# Side-chain changes in a nanobody modelled against an Actinomadura DUF7674 protein

A tryptophan, one of an adjacent pair on an acid-rich helix, marks this site on a DUF7674 domain-containing protein from Actinomadura. All structures and binding changes described here were computed, and none was measured.

Target sequence: MQEIGDVDALKERLWHEFPEARAGIEELERREREFFLEYGEALFVGVYDYISEIFWWEVFEPALRRGDDGLIDRCARFVEVLLGSSSELIREAVDIRVVSHLERWPVVLGFAGPRLHAKLVP

Starting nanobody (VHH): QVQLVESGGGSVQAGGSLRLSCVASGDTGSINIMGWFRQAPGKEREGVAALSTGSGATYYADSVKGRFTVSLDNAKNTVYLQMNSLKPEDTALYYCAANVYGAFPSLNRGSYDYWGQGTQVTVSA

This is the structural model for those sequences.
Amino acid sequence: MQEIGDVDALKERLWHEFPEARAGIEELERREREFFLEYGEALFVGVYDYISEIFWWEVFEPALRRGDDGLIDRCARFVEVLLGSSSELIREAVDIRVVSHLERWPVVLGFAGPRLHAKLVP
Amino acid sequence: QVQLVESGGGSVQAGGSLRLSCVASGDTGSINIMGWFRQAPGKEREGVAALSTGSGATYYADSVKGRFTVSLDNAKNTVYLQMNSLKPEDTALYYCAANVYGAFPSLNRGSYDYWGQGTQVTVSA
């Protein structure tokens, strides 16, 4: 059960694998509930929101900036899983909001699995 | 292929009000979120307010809550920032930005795909 196929699986995996993500996930979910209470309509946190706001900006980018090799390795492994998703939306979001940034971080090549490596060294 | 043009900046005394406008043109149907950012001299650009164009959901930086209001006129492809009770620390170059992928308003500048040129707001003590 390594594949992440929808937003619920993505959120659950982020929560379990990255303690650093939990406060941000809770804040997004609080805002989701507040929107429903205020407007009477559902607005759901989506794939792009979790991948960009949580995974990239709260976990991976900070790990890269401080040189946390252990966390960088775990993030690169997570990217490998996302790039193998059956969901076109998840693959698109990780490509646009994560892989696009990694060209500026050559250190990542040492941690990259096959799918990420192919994206970074075409 | 989205262009954003801000206007409405100027000088005002502390306690005053200004209303900024941002007119979007081009592929405006692709815009999911409009955001306002600001950059004071010597500081990094920071998120101020954001609005989902479909749902109307808004999100504000803590420093402006209760003083600033973001709103949208869909017919004019224009987003506004009403700034009340202005303080000298609000002095900055204010930017409009558009996100064409996300669903939820964000104050994170890296989530925005298109940017305007900025409009200056100066608040005197």
């Amino acid at each position: 059960m390594q594949e992440i196929g929808d937003v619920d699986a993505l959120k659950e995996r982020l929560w379990h694998e990255f303690p650093e993500a939990r406060a941000g996930i809770e804040e997004l979910e609080r805002r989701e509930r507040e929107f429903f209470l205020e407007y009477g309509e559902a607005l759901f946190v989506g794939v792009y929101d979790y991948i960009s706001e949580i995974f990239w900006w709260e976990v991976f980018e900070p790990a890269l900036r401080r040189g946390d090799d252990g966390l960088i390795d775990r993030c690169a492994r997570f990217v490998e899983v996302l790039l193998g998703s059956s969901s076109e939306l998840i693959r698109e979001a990780v490509d646009i909001r994560v892989v696009s940034h990694l060209e500026r971080w050559p250190v990542v090549l040492g941690f990259a699995g096959p799918r990420l490596h192919a994206k970074l060294v075409p | 292929q989205v262009q954003l043009v801000e206007s409405g900046g100027g000088s005002v005394q502390a306690g005053g009000s200004l209303r900024l406008s941002c007119v979007a043109s081009g592929d405006t149907g692709s815009i999911n979120i409009m955001g306002w950012f600001r950059q004071a001299p010597g500081k990094e650009r920071e998120g101020v307010a954001a609005l989902s164009t479909g749902s109307g959901a808004t999100y504000y930086a803590d420093s402006v809550k209760g003083r600033f209001t973001v709103s949208l006129d869909n017919a004019k492809n224009t987003v506004y920032l009403q700034m009340n009770s202005l303080k000298p620390e609000d002095t900055a170059l204010y930017y409009c930005a558009a996100n064409v992928y996300g669903a939820f308003p964000s104050l994170n500048r890296g989530s925005y795909d298109y940017w305007g040129q900025g409009t200056q707001v100066t608040v005197s003590a």

Numbering runs sequentially along each chain rather than following an antibody scheme. In the starting model, the binder's CDR3 reached from the target's R31 across D49, E53 and W57 to R97, while CDR2 lay beside the target's E27, R31 and F35. Each variant was made from the running best and compared with it.

## D113->V

The binder's D113, in CDR3, formed a salt bridge with the target's R97. Valine here was predicted to destabilize the complex greatly, and the variant could not be placed reliably on the target. Losing the charge that paired with the arginine was the likely cause. The starting design remained the running best.

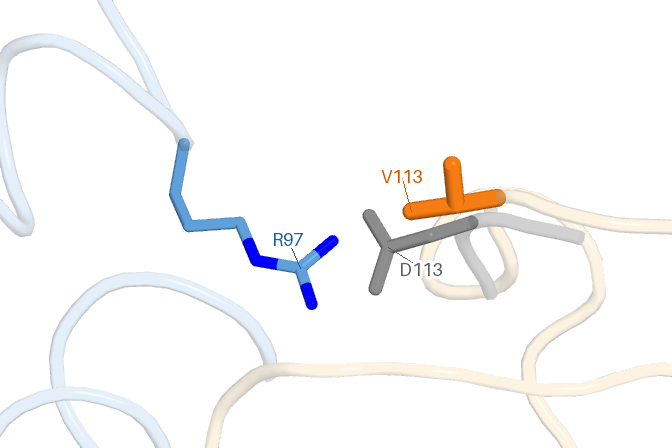
D113->V is shown near R97, with the old side chain gray, the new one orange and target residues blue. Each close-up shows one of several predicted models, with close polar atoms joined by dashes; some don't hold up in repeat predictions, and the text doesn't count them.

## S55->V

S55, in CDR2, only grazed the target's F35 and L43. The valine variant was a better predicted binder and became the running best. V55 settled against those same residues, probably because a branched nonpolar side chain suited this hydrophobic patch better than a small hydroxyl did.

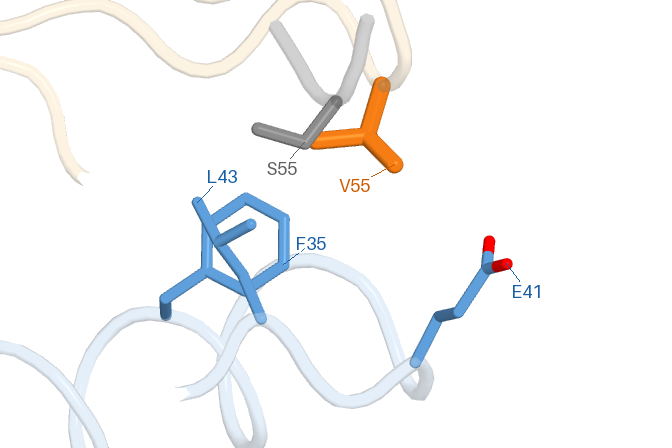
S55->V is shown with the target's F35, E41 and L43.

## A57->V, F104->E and P105->I

In CDR2, A57 rested on the target's F35. In CDR3, F104 lay among the target's R31, E32, L43, V45 and D49, with a backbone hydrogen bond to D49, while P105 touched L43 and hydrogen-bonded to R31 through its backbone.

This variant was a far poorer predicted binder and was discarded. Its position on the target was uncertain. Putting glutamate into a partly nonpolar pocket beside acidic residues may have been costly, but the changes were not separated.

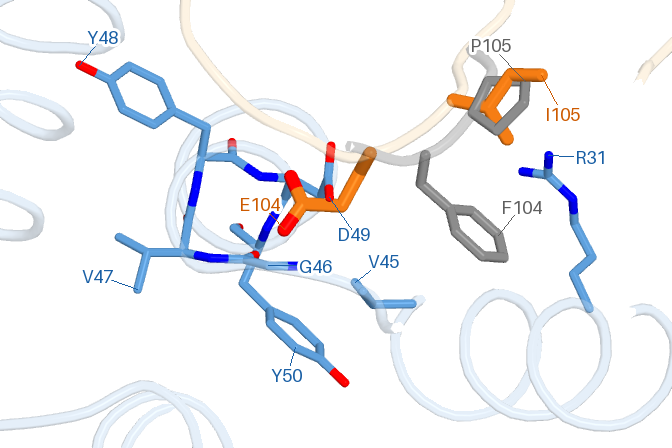
F104->E and P105->I are overlaid on the earlier pose, with target residues including R31, V45 and D49.

## Y101->G, F104->G and S111->T

Within CDR3, Y101 leaned on the target's Y48 and I96, and F104 filled the pocket beside R31. S111 hydrogen-bonded to the target's S52 and E53 and, through its backbone, to R97.

A large destabilization was predicted, and the changes were dropped. No dependable binding arrangement emerged. The glycines removed aromatic bulk and may have loosened the loop, although no single change could be blamed.

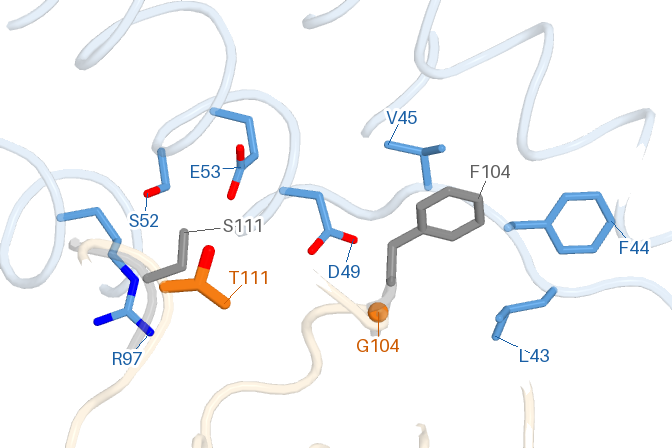
F104->G and S111->T are overlaid on the earlier pose, with target residues including L43, D49, S52 and E53.

## G110->D

G110, in CDR3, made only glancing contact with the target's S52 and W57. Aspartate was predicted to stabilize the complex and entered the running best.

D110 lay against the target's W56, W57 and H101, hydrogen-bonding to W56 and, through its backbone, to H101. It probably helped by filling vacant space with a hydrogen-bond acceptor. The binder's framework E44 also gained a salt bridge with the target's R65, and the binder's R109 met W57, though it approached the like-charged R65.

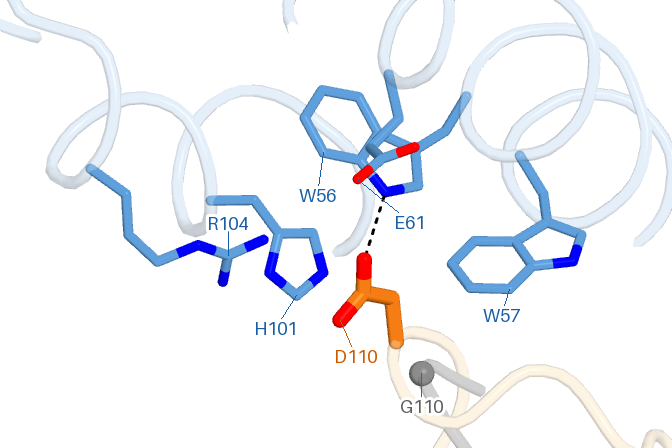
G110->D is shown with the target's W56, W57, E61, H101 and R104.

## A103->S, F104->L and N108->H

In CDR3, the backbones of A103 and F104 hydrogen-bonded to the target's D49, and the F104 ring touched R31, E32, L43, F44 and V45. N108 lay against the target's E53 and W57 and hydrogen-bonded to the backbone of S52.

The combination gave a better predicted binder and was carried forward whole. The bonds to D49 survived, and S103 added one to the backbone of the target's F44. L104 sat against L28, R31, D49 and E53, while H108 rested on W57 and hydrogen-bonded to E53 and W57. Better polar pairing may have contributed, but each change's share was unknown.

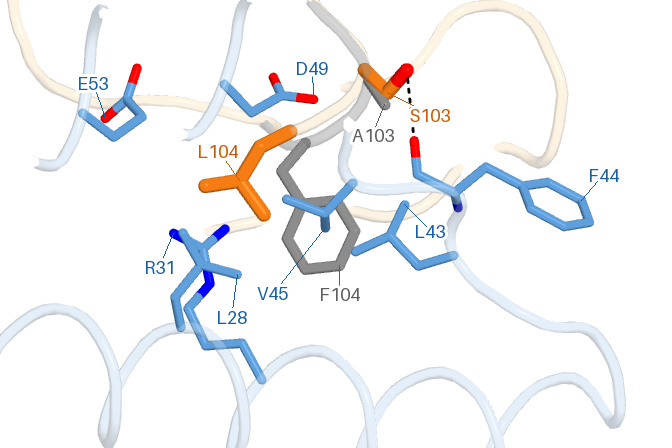
F104->L and A103->S are shown with target residues including L28, R31, F44 and D49.

## L104->G

The binder's L104 occupied the pocket formed by the target's L28, R31, D49 and E53. Glycine alone made a much poorer predicted binder, so leucine stayed. The model found no trustworthy placement. Since glycine can still form backbone hydrogen bonds, the pocket apparently needed side-chain bulk as well.

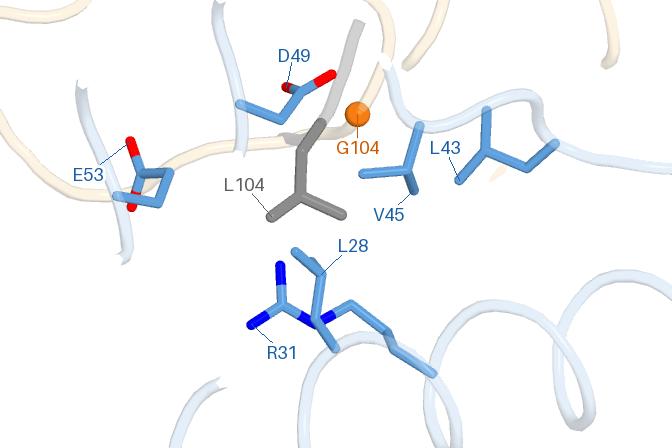
L104->G is shown with target residues including L28, R31, D49 and E53.

## P105->L

P105, in CDR3, made a backbone hydrogen bond to the target's R31. Leucine was predicted to destabilize the complex and was not kept. That bond persisted, but the binder's R109 lost contact with the target's W57. The local contacts did not explain the result; proline's rigid ring may have helped shape the loop.

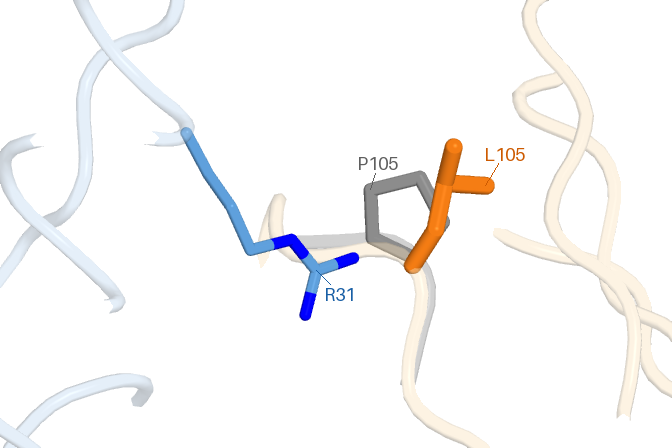
P105->L is shown beside the target's R31.

## H108->Y

H108, in CDR3, rested on the target's W57 and hydrogen-bonded to E53 and W57. With tyrosine, the design was a far poorer predicted binder, and histidine was retained.

Y108 still touched W57 but lost the hydrogen bonds. The binder's S111 also lost its bond to E53, D110 parted from W57, and contacts around the target's F35 rearranged. The longer ring probably could not reproduce histidine's polar geometry and displaced its neighbors.

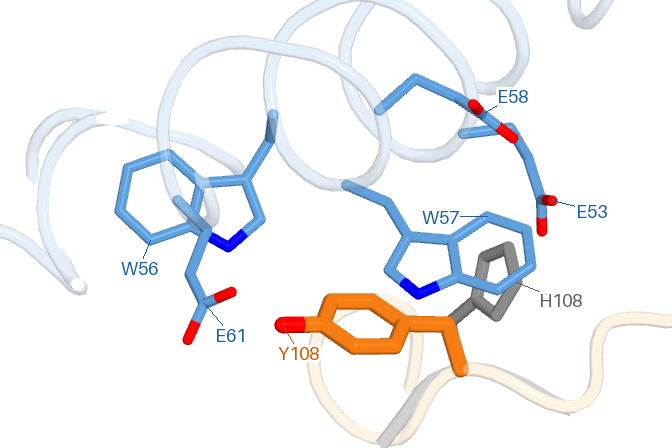
H108->Y is shown with the target's E53, W56, W57, E58 and E61.

## P105->Y

Tyrosine replaced the CDR3 proline whose backbone bonded to the target's R31. The predicted destabilization was large, and proline stayed. The variant could not be positioned with confidence. As with leucine, loop rigidity may have been lost, and the bigger ring may also have crowded the interface.

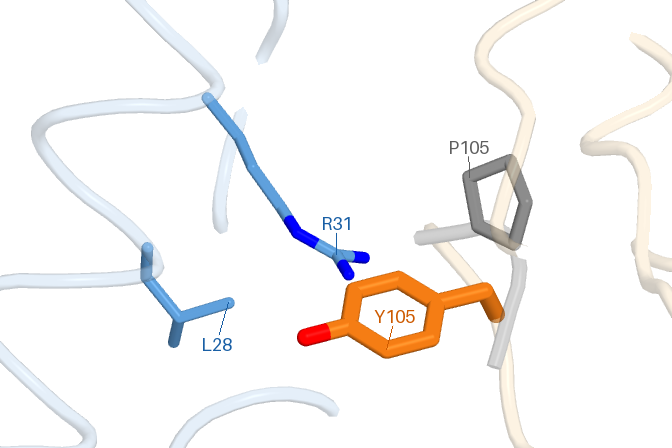
P105->Y is shown with the target's L28 and R31.

## Y59->E, S103->K and L104->W

Y59, in CDR2, lay against the target's R31. In CDR3, S103 hydrogen-bonded to the backbone of the target's F44, and L104 touched L28, R31, D49 and E53. Predicted stability was essentially unchanged, and the running best stood.

E59 formed a salt bridge with R31 and touched F35, while K103 traded the F44 hydrogen bond for side-chain contact. W104 kept leucine's partners and also reached E32, F35, L43 and V45. However, the binder's P105 lost its bond to R31, and R109 and D110 left the target's W57. Gains and losses may have cancelled.

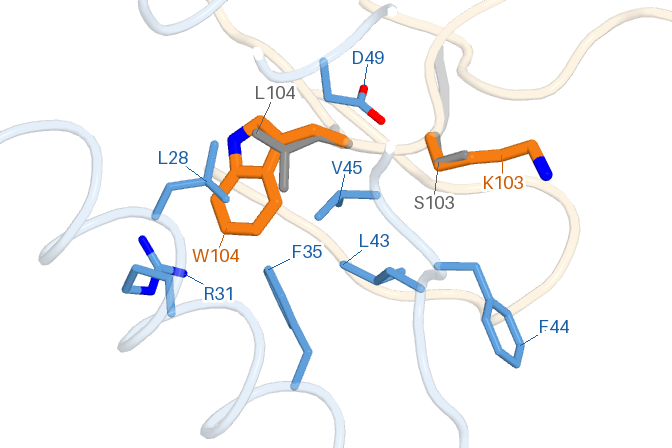
L104->W and S103->K are shown with target residues including R31, F35, F44 and D49.

## V55->F, G102->A and S111->R

V55, in CDR2, contacted the target's F35. In CDR3, G102 brushed the target's Y48 and D49, and S111 hydrogen-bonded to S52, E53 and R97. The set was predicted to destabilize the complex severely and was rejected. No reliable complex was obtained. Every change added bulk, and arginine brought positive charge near R97, but the cause was not isolated.

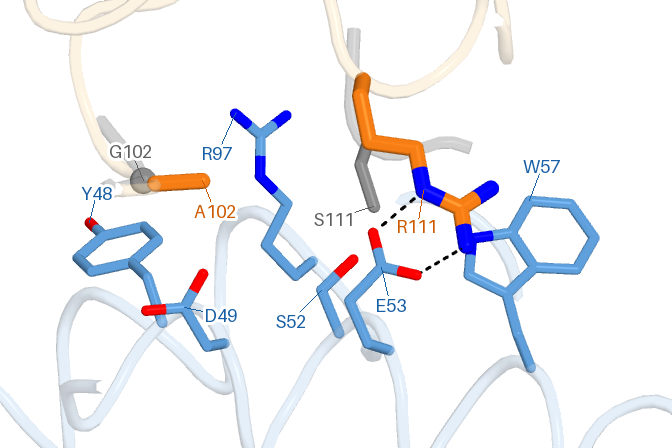
S111->R and G102->A are shown with target residues including Y48, D49, S52, E53 and R97.

## D113->E

Glutamate replaced the CDR3 aspartate that paired with the target's R97. The result was a poorer predicted binder, so aspartate remained. E113 kept the salt bridge, leaving the loss unexplained by contacts alone. Together with the larger penalty for valine, this suggested that both charge and side-chain length mattered.

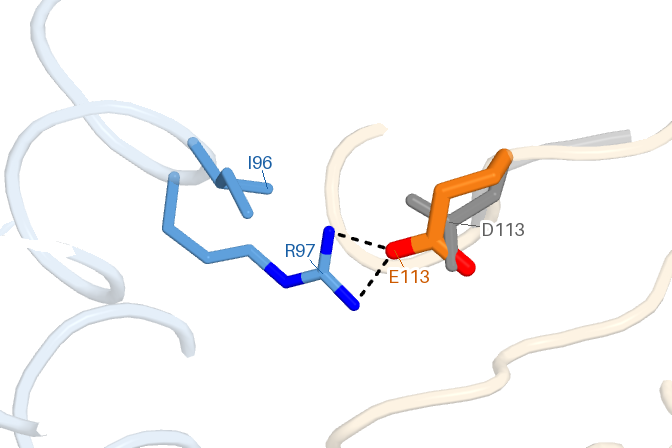
D113->E is shown with the target's I96 and R97.

## Y101->I

Y101, in CDR3, lay against the target's Y48 and I96. Isoleucine was predicted to destabilize the complex sharply and was not adopted. The variant had no well-defined placement. Hydrophobicity alone seemed insufficient, perhaps because a short, branched side chain lacked the reach and flat face of the ring.

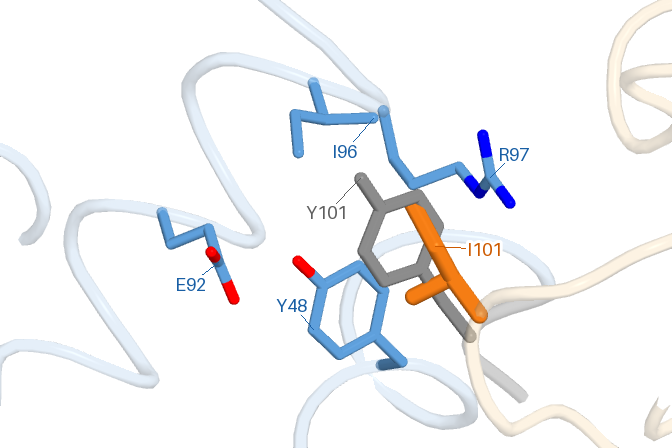
Y101->I is shown with the target's Y48, E92, I96 and R97.

## Y59->R

Y59, in CDR2, rested against the target's R31. Arginine produced a far poorer predicted binder, and tyrosine was kept. R59 still touched R31, now bringing like charges together, and the binder's R109 lost contact with the target's W57. Repulsion was the likely cause, consistent with glutamate having been tolerated here alongside other changes.

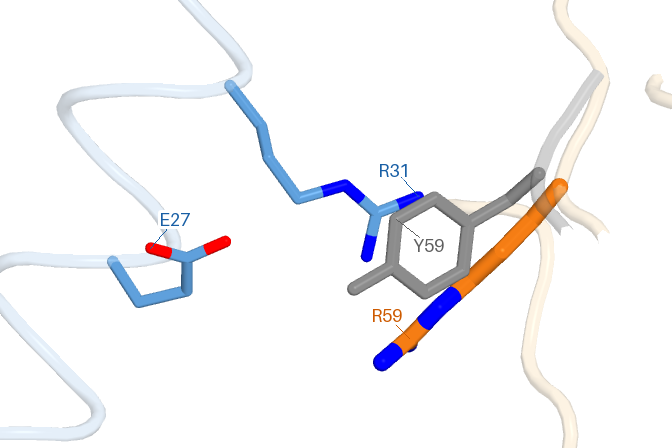
Y59->R is shown with the target's E27 and R31.

## The final design and what the target favors

The best design overall carried S55->V, A103->S, F104->L, N108->H and G110->D. It was a far better predicted binder than the starting design, and its interface was modelled with confidence.

Final sequence: QVQLVESGGGSVQAGGSLRLSCVASGDTGSINIMGWFRQAPGKEREGVAALSTGVGATYYADSVKGRFTVSLDNAKNTVYLQMNSLKPEDTALYYCAANVYGSLPSLHRDSYDYWGQGTQVTVSA

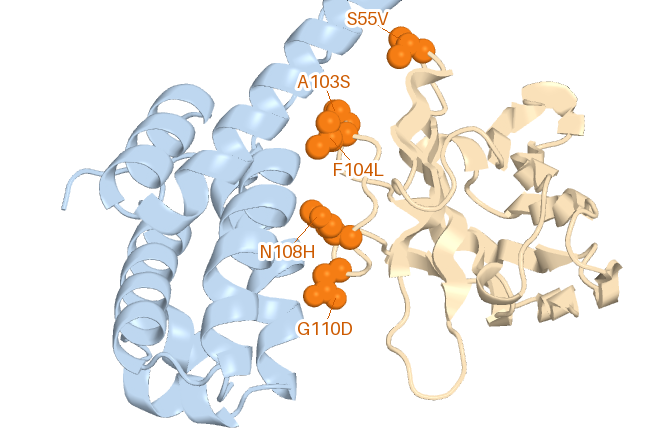
The final complex is shown with the target pale blue, the binder pale orange and side chains that differ from the start as orange spheres.

The predictions favored an interface carried mainly by CDR3. Binder position 104 needed a bulky, largely nonpolar side chain beside the target's R31: leucine, phenylalanine and tryptophan each appeared in viable models. Tyrosine was preferred at 101 against the target's Y48 and I96, proline at 105, and valine at CDR2 position 55 against F35.

Among polar contacts, the predictions favored aspartate at binder position 110, which met the target's W56, W57 and H101 and formed a salt bridge with R104 in the final model. They also favored aspartate at 113 opposite R97 and histidine at 108 beside E53 and W57. The binder's S103 and S111 supplied further hydrogen bonds, though neither position was changed alone.

The predictions argued against emptying the pocket at 104, replacing the ring at 101 or the proline at 105, putting tyrosine at 108, neutralizing or lengthening D113, and placing positive charge at 59 beside the target's R31.